The surface this binder covers is a mostly helical patch on a DUF4180 domain-containing protein from the Sinorhizobium/Ensifer group. It mixes aromatic and other greasy side chains with acidic and basic ones. The binder is a 115-residue nanobody, numbered sequentially along its chain rather than by an antibody scheme. All structures and binding effects here are computed, not measured.

Target: MEQLIEIANTRILQCADEGTPLRAAGDANDFLGDAWAHTADMLAIPVARLGPDFLDLSTRVAGEVFQKFVNYRMKCAIVGDISVALEGSKALRDFVRETNKGNALWFVRDFDELRIKLAGAA

Starting nanobody: EVQLVESGGGLVQAGESLRLSCAASGSISSDWRMGWYRQPPGKQREGVAAIYSDGFTIYAESVKGRFAISKANAKNTVYLQMNSLRPEDTAVYYCKVESDGRDYWGQGTQVTVSS

Co-folded model of the target and the binder:
């Protein structure tokens, strides 16, 4: 159930929990196409859609996927609880902290947190 | 200032093909995106396909395998090859160019597919 949502003048495609998992940079093409079809500025990708290696930084999956989104001007939020993965990896904790400082790629626990990050001062 | 000239629309039978073209005049940055949207009767406008200046292409799921977007060796012109057309492809098709943080839109060209 994909859904287009608007928050603070940002059009966000809320991706469904079910569907092709985001396993590699090539899988990002389908997400970009869906965003284009819905005229979305940002993808909100639930943690359930991530491939099994996405949060393992040694696989470089997350980095390559995010680089493709940056290259093609698509903002992205990964939405959901990743606390177990964070406890098991200092590299992931550092990566999430640094990525969340920017304005293009975020890890958020839920849509309330996403709303807060998007509703920053105009 | 960028201006867009769309052409190639028309009335065709289901199963036939059309090729739309969009020529952009004026100054365009080296880092551009050009694409096609369509607005079916009584529905909201939807993205169809886009091509980036580096040749990367994206497609809406509804047109994958049937439509192909390409660009000419002469810069600033894109084409949308529409094969195996269906009545539900009937829409006004718009070209859009994104360059230097600005969006430029064409006037639209009607495509009508009869059964």
């Amino acid at each position: 159930m994909e859904q287009l949502i608007e928050i603070a003048n940002t059009r966000i495609l809320q991706c469904a929990d079910e569907g092709t998992p985001l396993r590699a940079a090539g899988d990002a093409n389908d997400f970009l196409g869906d965003a284009w079809a819905h005229t979305a500025d940002m993808l909100a990708i639930p943690v359930a859609r991530l491939g099994p290696d996405f949060l393992d930084l040694s696989t470089r999956v997350a980095g390559e996927v995010f680089q493709k989104f940056v290259n093609y001007r698509m903002k992205c939020a990964i939405v959901g609880d990743i606390s177990v993965a964070l406890e098991g990896s200092k590299a992931l904790r550092d990566f999430v902290r640094e990525t969340n400082k920017g304005n293009a790629l975020w890890f958020v626990r839920d849509f309330d947190e996403l709303r807060i990050k998007l509703a920053g001062a105009a | 200032e960028v201006q867009l000239v769309e052409s190639g629309g028309g009335l065709v039978q289901a199963g036939e093909s059309l090729r739309l073209s969009c020529a952009a005049s004026g100054s365009i940055s080296s880092d551009w995106r050009m694409g096609w949207y369509r607005q079916p009767p009584g529905k909201q406008r939807e993205g169809v396909a886009a091509i980036y200046s580096d040749g990367f292409t994206i497609y809406a799921e509804s047109v994958k395998g049937r439509f192909a977007i390409s660009k000419a060796n002469a810069k600033n012109t894109v084409y949308l090859q529409m094969n195996s057309l269906r009545p539900e492809d009937t829409a006004v098709y718009y070209c859009k160019v994104e360059s230097d943080g600005r969006d430029y839109w064409g006037q639209g060209t009607q495509v009508t597919v009869s059964s």

Each mutant is built on the current lead, the best design so far, and compared with it.

## D31E, A50Y and F56Y

In the starting nanobody, D31 in CDR1 forms a salt bridge and a backbone hydrogen bond with target R73. In CDR2, A50 rests on target W36, and F56 on target N29, L32 and Y72. Do D31E, A50Y and F56Y raise predicted binding?

They don't; they lower it sharply, leaving no reliable pose. Tyrosine may be too big for alanine's place, but any of the replacements could be responsible.

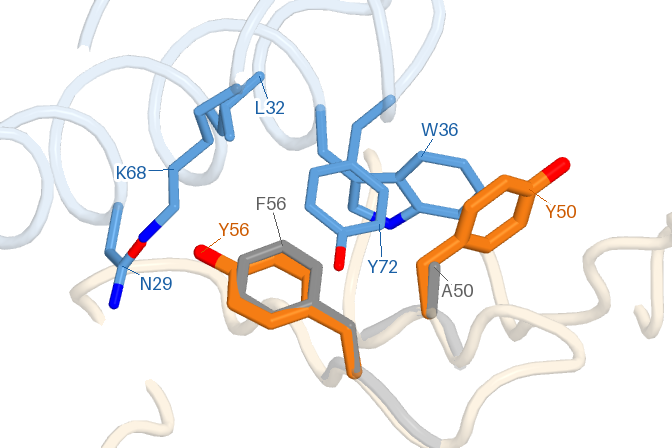
F56Y and A50Y laid onto the earlier pose, with old side chains gray, new ones orange, and target N29, L32, W36, K68 and Y72 blue. These views use one predicted model apiece and draw its polar contacts as dashes; some don't hold up in repeat predictions, and the text doesn't count them.

## Y52G

The binder's Y52, in CDR2, lies against target Y72 and hydrogen-bonds to its backbone. Is Y52G predicted to be enhancing, neutral or detrimental?

Strongly detrimental, with no convincing placement on the target. Glycine removes the whole side chain and makes the loop more flexible, so the contact with Y72 probably matters.

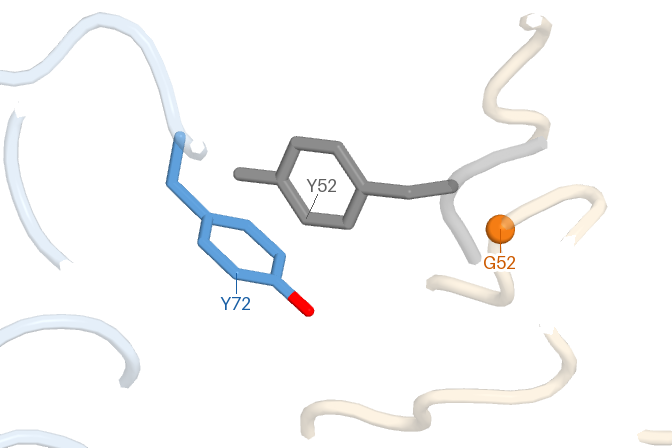
Y52G beside target Y72.

## R33A, I58W and Y59L

The binder's R33 leans on target W36, I58 touches target L32 and W36, and Y59 grazes target G33. What is the predicted outcome of R33A, I58W and Y59L?

A reduction, and the binding position becomes uncertain. Alanine cannot cover a tryptophan ring as arginine can, and the new tryptophan may crowd the helix, though these effects can't be separated.

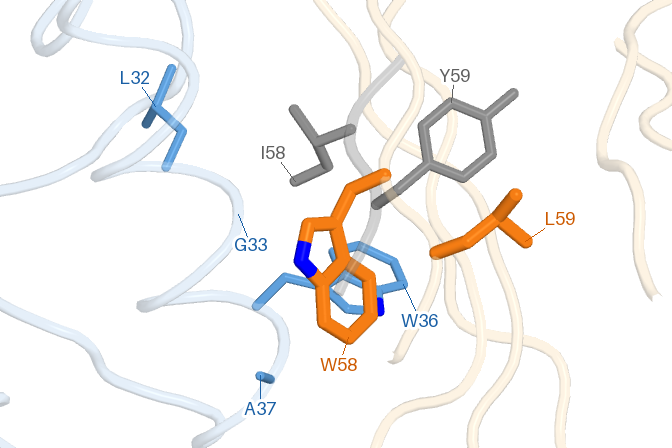
I58W and Y59L near target L32, G33, W36 and A37.

## F56L

The binder's F56 spans target N29, L32 and Y72. Does the F56L mutant enhance predicted binding?

No, it greatly reduces it, and no dependable complex emerges. Leucine is greasy but lacks a flat ring, so it may fit this spot less well.

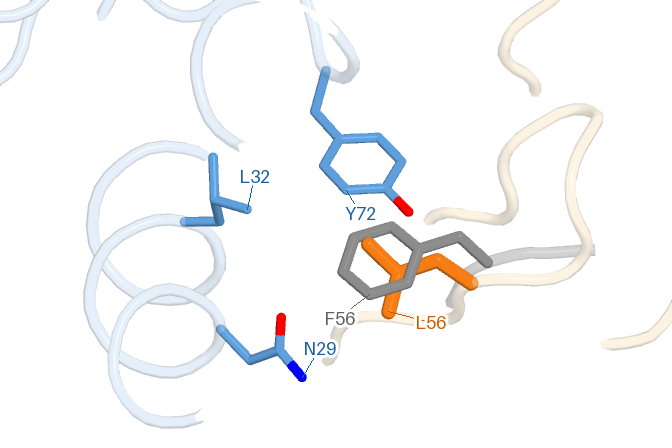
F56L with target N29, L32 and Y72.

## A50H, Y52S, F56W and Y59S

Within CDR2, A50 meets target W36, Y52 and F56 share target Y72, and Y59 brushes target G33. Do A50H, Y52S, F56W and Y59S raise modelled binding?

They don't; it falls steeply and the pose is unresolved. Losing the ring at binder position 52 could be enough, as Y52G suggests, and the bulkier residues at 50 and 56 may add crowding.

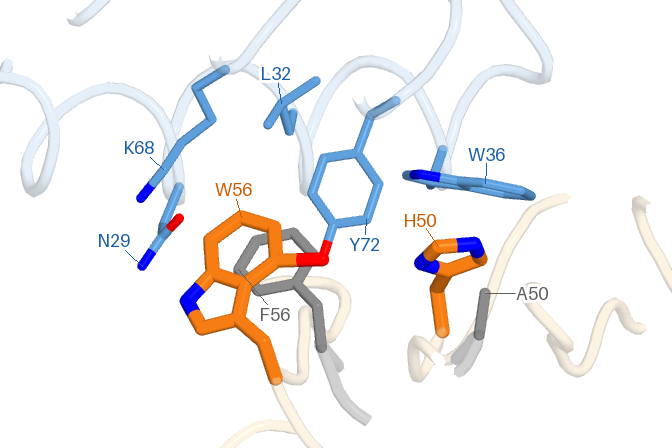
F56W and A50H among target N29, L32, W36, K68 and Y72.

## M34R, F56V, E98D and D103E

The binder's M34 (CDR1) and D103 (CDR3) have no lasting target contact. F56 covers target N29, L32 and Y72, while E98 (CDR3) skims target W36 and R73. Are M34R, F56V, E98D and D103E predicted to be enhancing, neutral or detrimental?

Enhancing, and this mutant becomes the current lead. V56 touches only target Y72, D98 grazes target W36, and R34 and E103 make no steady contact.

Elsewhere, binder W32 settles against target R73, and I58 gains target N29 and G33. The D31 salt bridge and Y52's hydrogen bond to the target backbone disappear. The interface seems to shift a little, but no single replacement can take the credit.

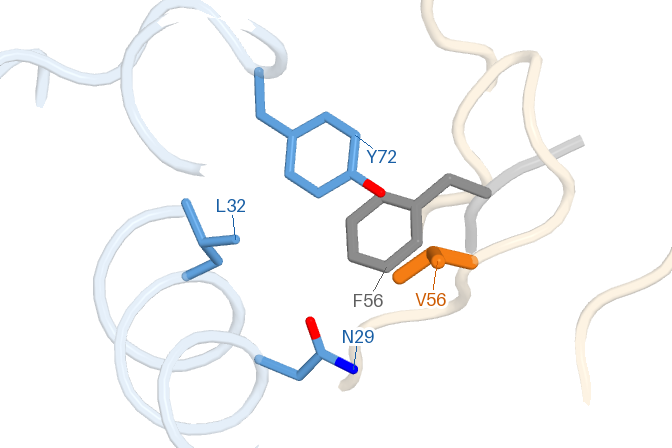
F56V with target N29, L32 and Y72.

## Y52E, V56R, I58Y and D98E

In the new lead, Y52 and V56 press on target Y72, I58 lies along target N29, L32, G33 and W36, and D98 skims that same tryptophan. What is the computed outcome of Y52E, V56R, I58Y and D98E?

A large reduction, without a trustworthy pose. Putting charges where uncharged side chains covered Y72 is one likely cost.

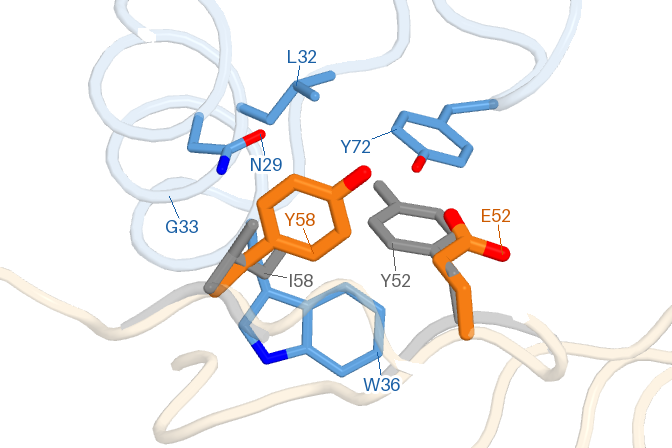
I58Y and Y52E laid onto the earlier pose, with target N29, L32, G33, W36 and Y72.

## I58V, Y59E and D98F

The binder's I58 nestles against the target helix from N29 to W36, while Y59 and D98 only brush target G33 and W36, respectively. Does the mutant with I58V, Y59E and D98F enhance predicted binding?

No, it weakens it greatly, and the model cannot place the nanobody reliably. Valine may leave a gap against the helix, though the other replacements are more drastic chemically and could matter as much.

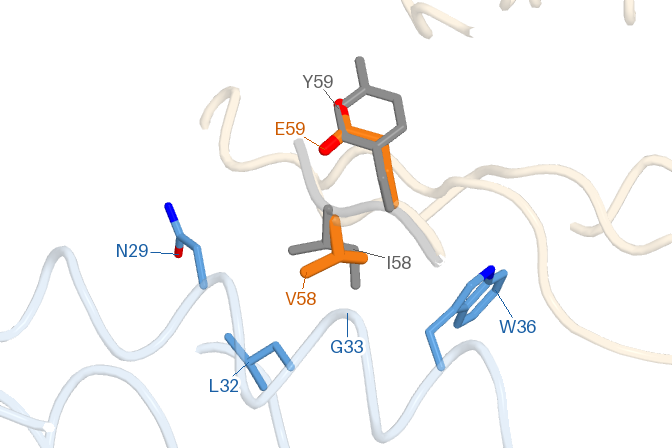
I58V and Y59E laid onto the earlier pose, with target N29, L32, G33 and W36.

## R33K, V56F and D98E

The binder's R33 rests on target W36, D98 grazes it, and V56 touches target Y72. Do R33K, V56F and D98E raise predicted binding?

They don't; it drops a long way, with no settled pose. V56F and D98E both restore starting residues, so suspicion falls on R33K. Lysine keeps the charge but lacks arginine's flat tip, which suits an aromatic ring.

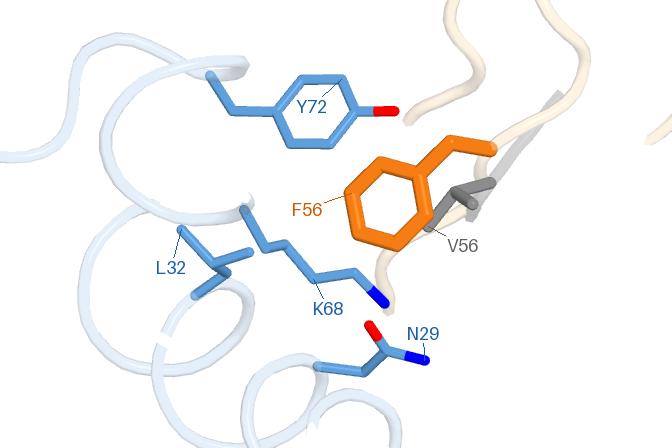
V56F with target N29, L32, K68 and Y72.

## Y52T

In the current lead, Y52 still lies against target Y72, without the backbone hydrogen bond. Is Y52T expected to be enhancing, neutral or detrimental?

Heavily detrimental, and the pose is no longer credible. Threonine keeps a hydroxyl but loses the ring and its reach, which suggests that tyrosine's broad surface is what counts.

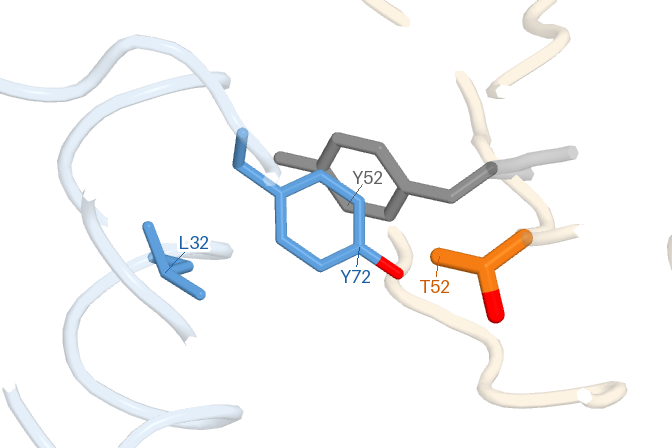
Y52T near target L32 and Y72.

## I58L, Y59F and D100S

The binder's I58 contacts target N29, L32, G33 and W36, Y59 skims target G33, and D100 in CDR3 forms a salt bridge with target R73. What is the modelled outcome of I58L, Y59F and D100S?

A reduction, although the nanobody still docks. L58 keeps only target L32 and G33, F59 still skims G33, and S100 merely brushes R73. A backbone hydrogen bond between binder W36 and target W36 also goes. Both the looser packing and the missing charge pair probably contribute.

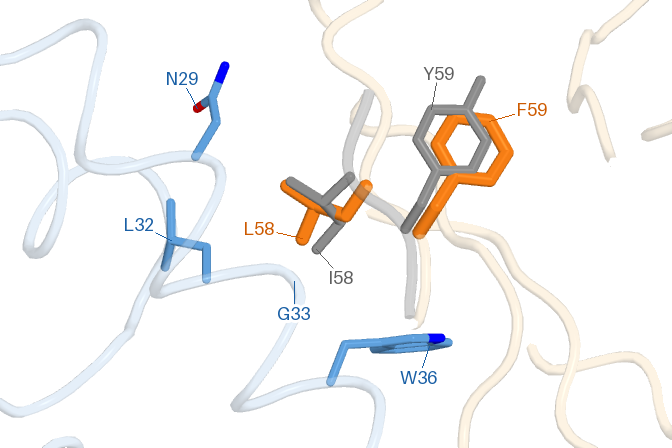
I58L and Y59F along target N29, L32, G33 and W36.

## Y52P, T57F, Y59T and D100S

The binder's Y52 meets target Y72, T57 and Y59 graze target N29 and G33, and D100 pairs with target R73. Does the mutant with Y52P, T57F, Y59T and D100S enhance predicted binding?

No, it cuts it severely, leaving the complex ill-defined. It gives up both the ring at position 52 and the acid facing R73, and proline may also distort CDR2.

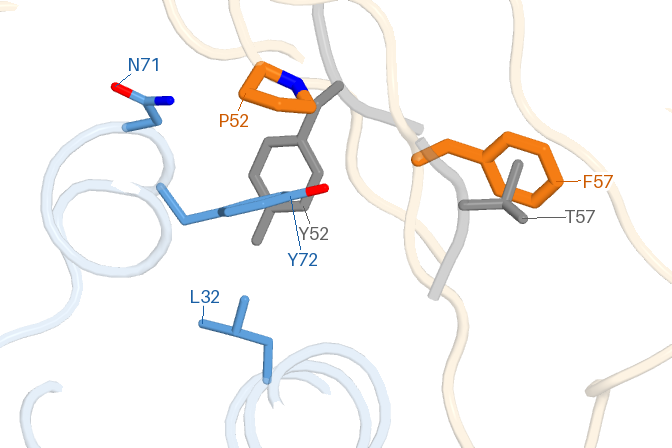
Y52P and T57F near target L32, N71 and Y72.

## V56F

The binder's V56 reaches only target Y72. Does V56F on its own raise predicted binding?

It does, and this mutant becomes the current lead. The ring again spans target N29, L32 and Y72, probably filling space that valine left open. Binder I58 gives up target N29, and binder E61 no longer sits close to the like-charged target D34.

This suggests that the earlier mutant carrying F56V improved despite its valine, and that V56F was not the problem when combined with R33K and D98E.

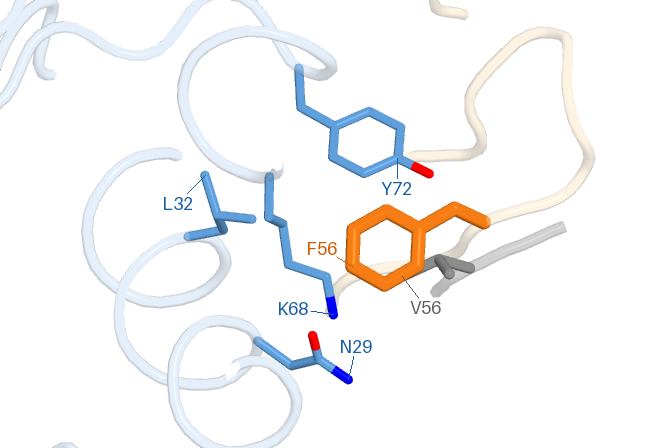
V56F with target N29, L32, K68 and Y72.

## A50G, Y52L, D54G and K96R

The binder's A50 sits on target W36, which K96 just brushes. Y52 and D54 both press on target Y72, and D54 also hydrogen-bonds to it. Are A50G, Y52L, D54G and K96R predicted to be enhancing, neutral or detrimental?

Very detrimental, with no clear docking position. Much of the grip on Y72 is removed at once, and the glycines may loosen CDR2.

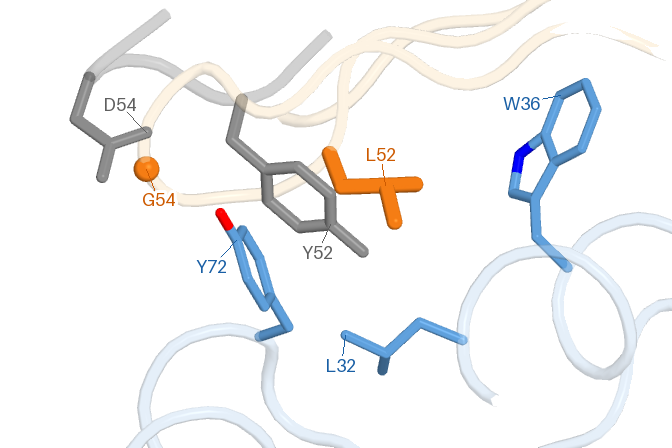
Y52L and D54G near target L32, W36 and Y72.

## T57A, D98E and E103D

In the current lead, T57 and E103 make no steady target contact, and D98 only grazes target W36. What is the predicted outcome of T57A, D98E and E103D?

An improvement, so all three are carried forward in a new lead. E98 still grazes W36, and neither A57 nor D103 holds on to the target. The contacts don't explain the gain. D98E is evidently tolerated here, which points further to R33K in the earlier loss.

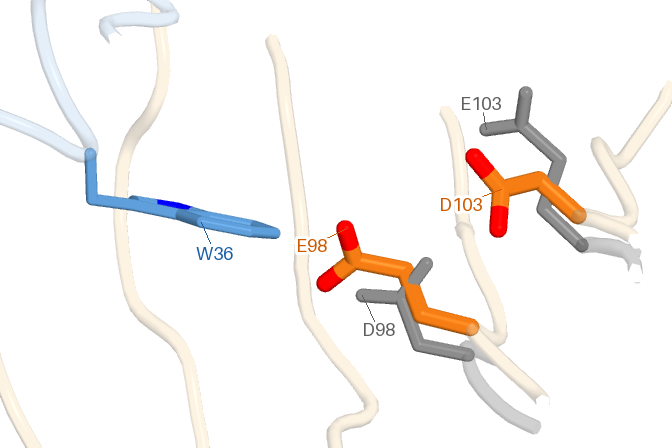
D98E and E103D with target W36.

## R33I, D54I and Y59T

The binder's R33 covers target W36, D54 touches and hydrogen-bonds to target Y72, and Y59 skims target G33. Does the mutant with R33I, D54I and Y59T enhance computed binding?

No, it lowers it greatly, and no firm pose remains. Isoleucine can supply neither aspartate's hydrogen bond nor arginine's flat, charged tip, and either loss might be responsible.

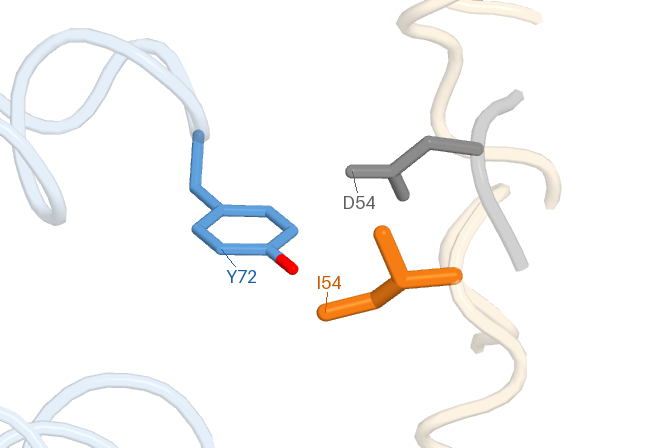
D54I beside target Y72.

## W32D, Y52L and F56W

The binder's W32 lies against target R73, Y52 against target Y72, and F56 across target N29, L32 and Y72. Do W32D, Y52L and F56W raise predicted binding?

They don't; it falls sharply and the placement is unreliable. Aspartate could in principle pair with R73, but the mutant removes the rings at 32 and 52 and enlarges the one at 56, probably spoiling the packing.

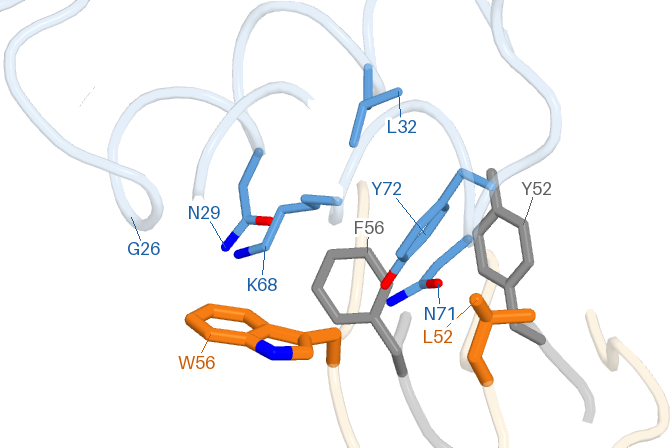
F56W and Y52L among target G26, N29, L32, K68, N71 and Y72.

## R33V, R34I and D103E

The binder's R33 rests on target W36, while R34 and D103 have no consistent target contact. Are R33V, R34I and D103E predicted to be enhancing, neutral or detrimental?

Strongly detrimental, again without a dependable pose. Valine is probably too short to cover W36 as arginine does, although losing R34 may also hurt indirectly.

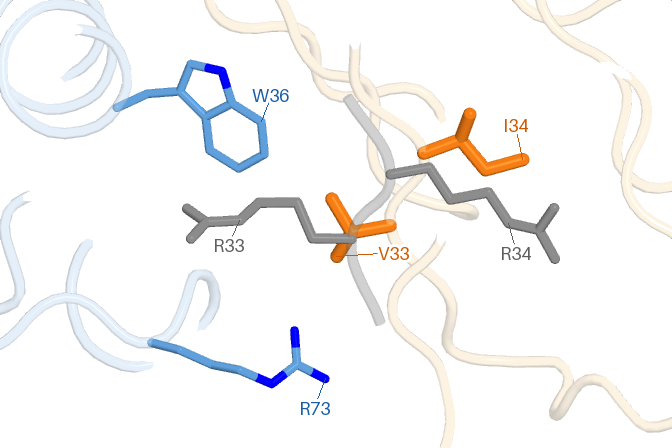
R33V and R34I near target W36 and R73.

## What this target wants

The best design is the lead reached with T57A, D98E and E103D: EVQLVESGGGLVQAGESLRLSCAASGSISSDWRRGWYRQPPGKQREGVAAIYSDGFAIYAESVKGRFAISKANAKNTVYLQMNSLRPEDTAVYYCKVESDGRDYWGQGTQVTVSS

Its interface is modelled with confidence, and it is predicted to bind far better than the start. Because positions 56, 98 and 103 return to their starting residues, it differs only by M34R and T57A. Neither makes steady contact with the target, so they may act by shaping the neighbouring loops.

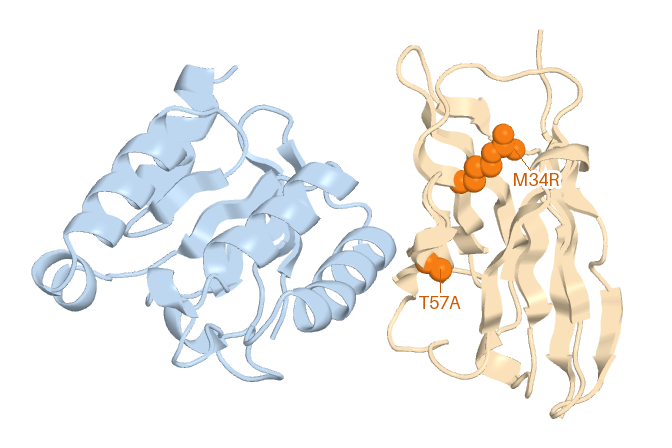
The final complex, with the target pale blue, the binder pale orange and side chains that differ from the start as orange spheres.

The predictions favor close coverage of target W36 and Y72. Around W36, that means the binder's long, flat-tipped R33, small A50, branched I58 and framework Y37, which also touches target T39. Around Y72, it means the ring of Y52, the hydrogen-bonding D54, and a phenylalanine at 56 that also reaches target N29 and L32. The evidence is firmest at 52 and 56, where replacements were tested alone.

The modelled interface also pairs charges: binder D100 with target R73, which binder W32 lies against, and binder K64 with target D30. In the framework, binder W36 and A49 make backbone hydrogen bonds to target W36, and G47 makes one to target A37. These framework contacts, like that of K64, were never tested by replacement.

The predictions argue against removing the ring at 52, swapping F56 for leucine or valine, and, less directly, replacing R33, A50, D54, I58 or D100, even conservatively. They favor keeping this contact core intact and exploring the positions just beside it.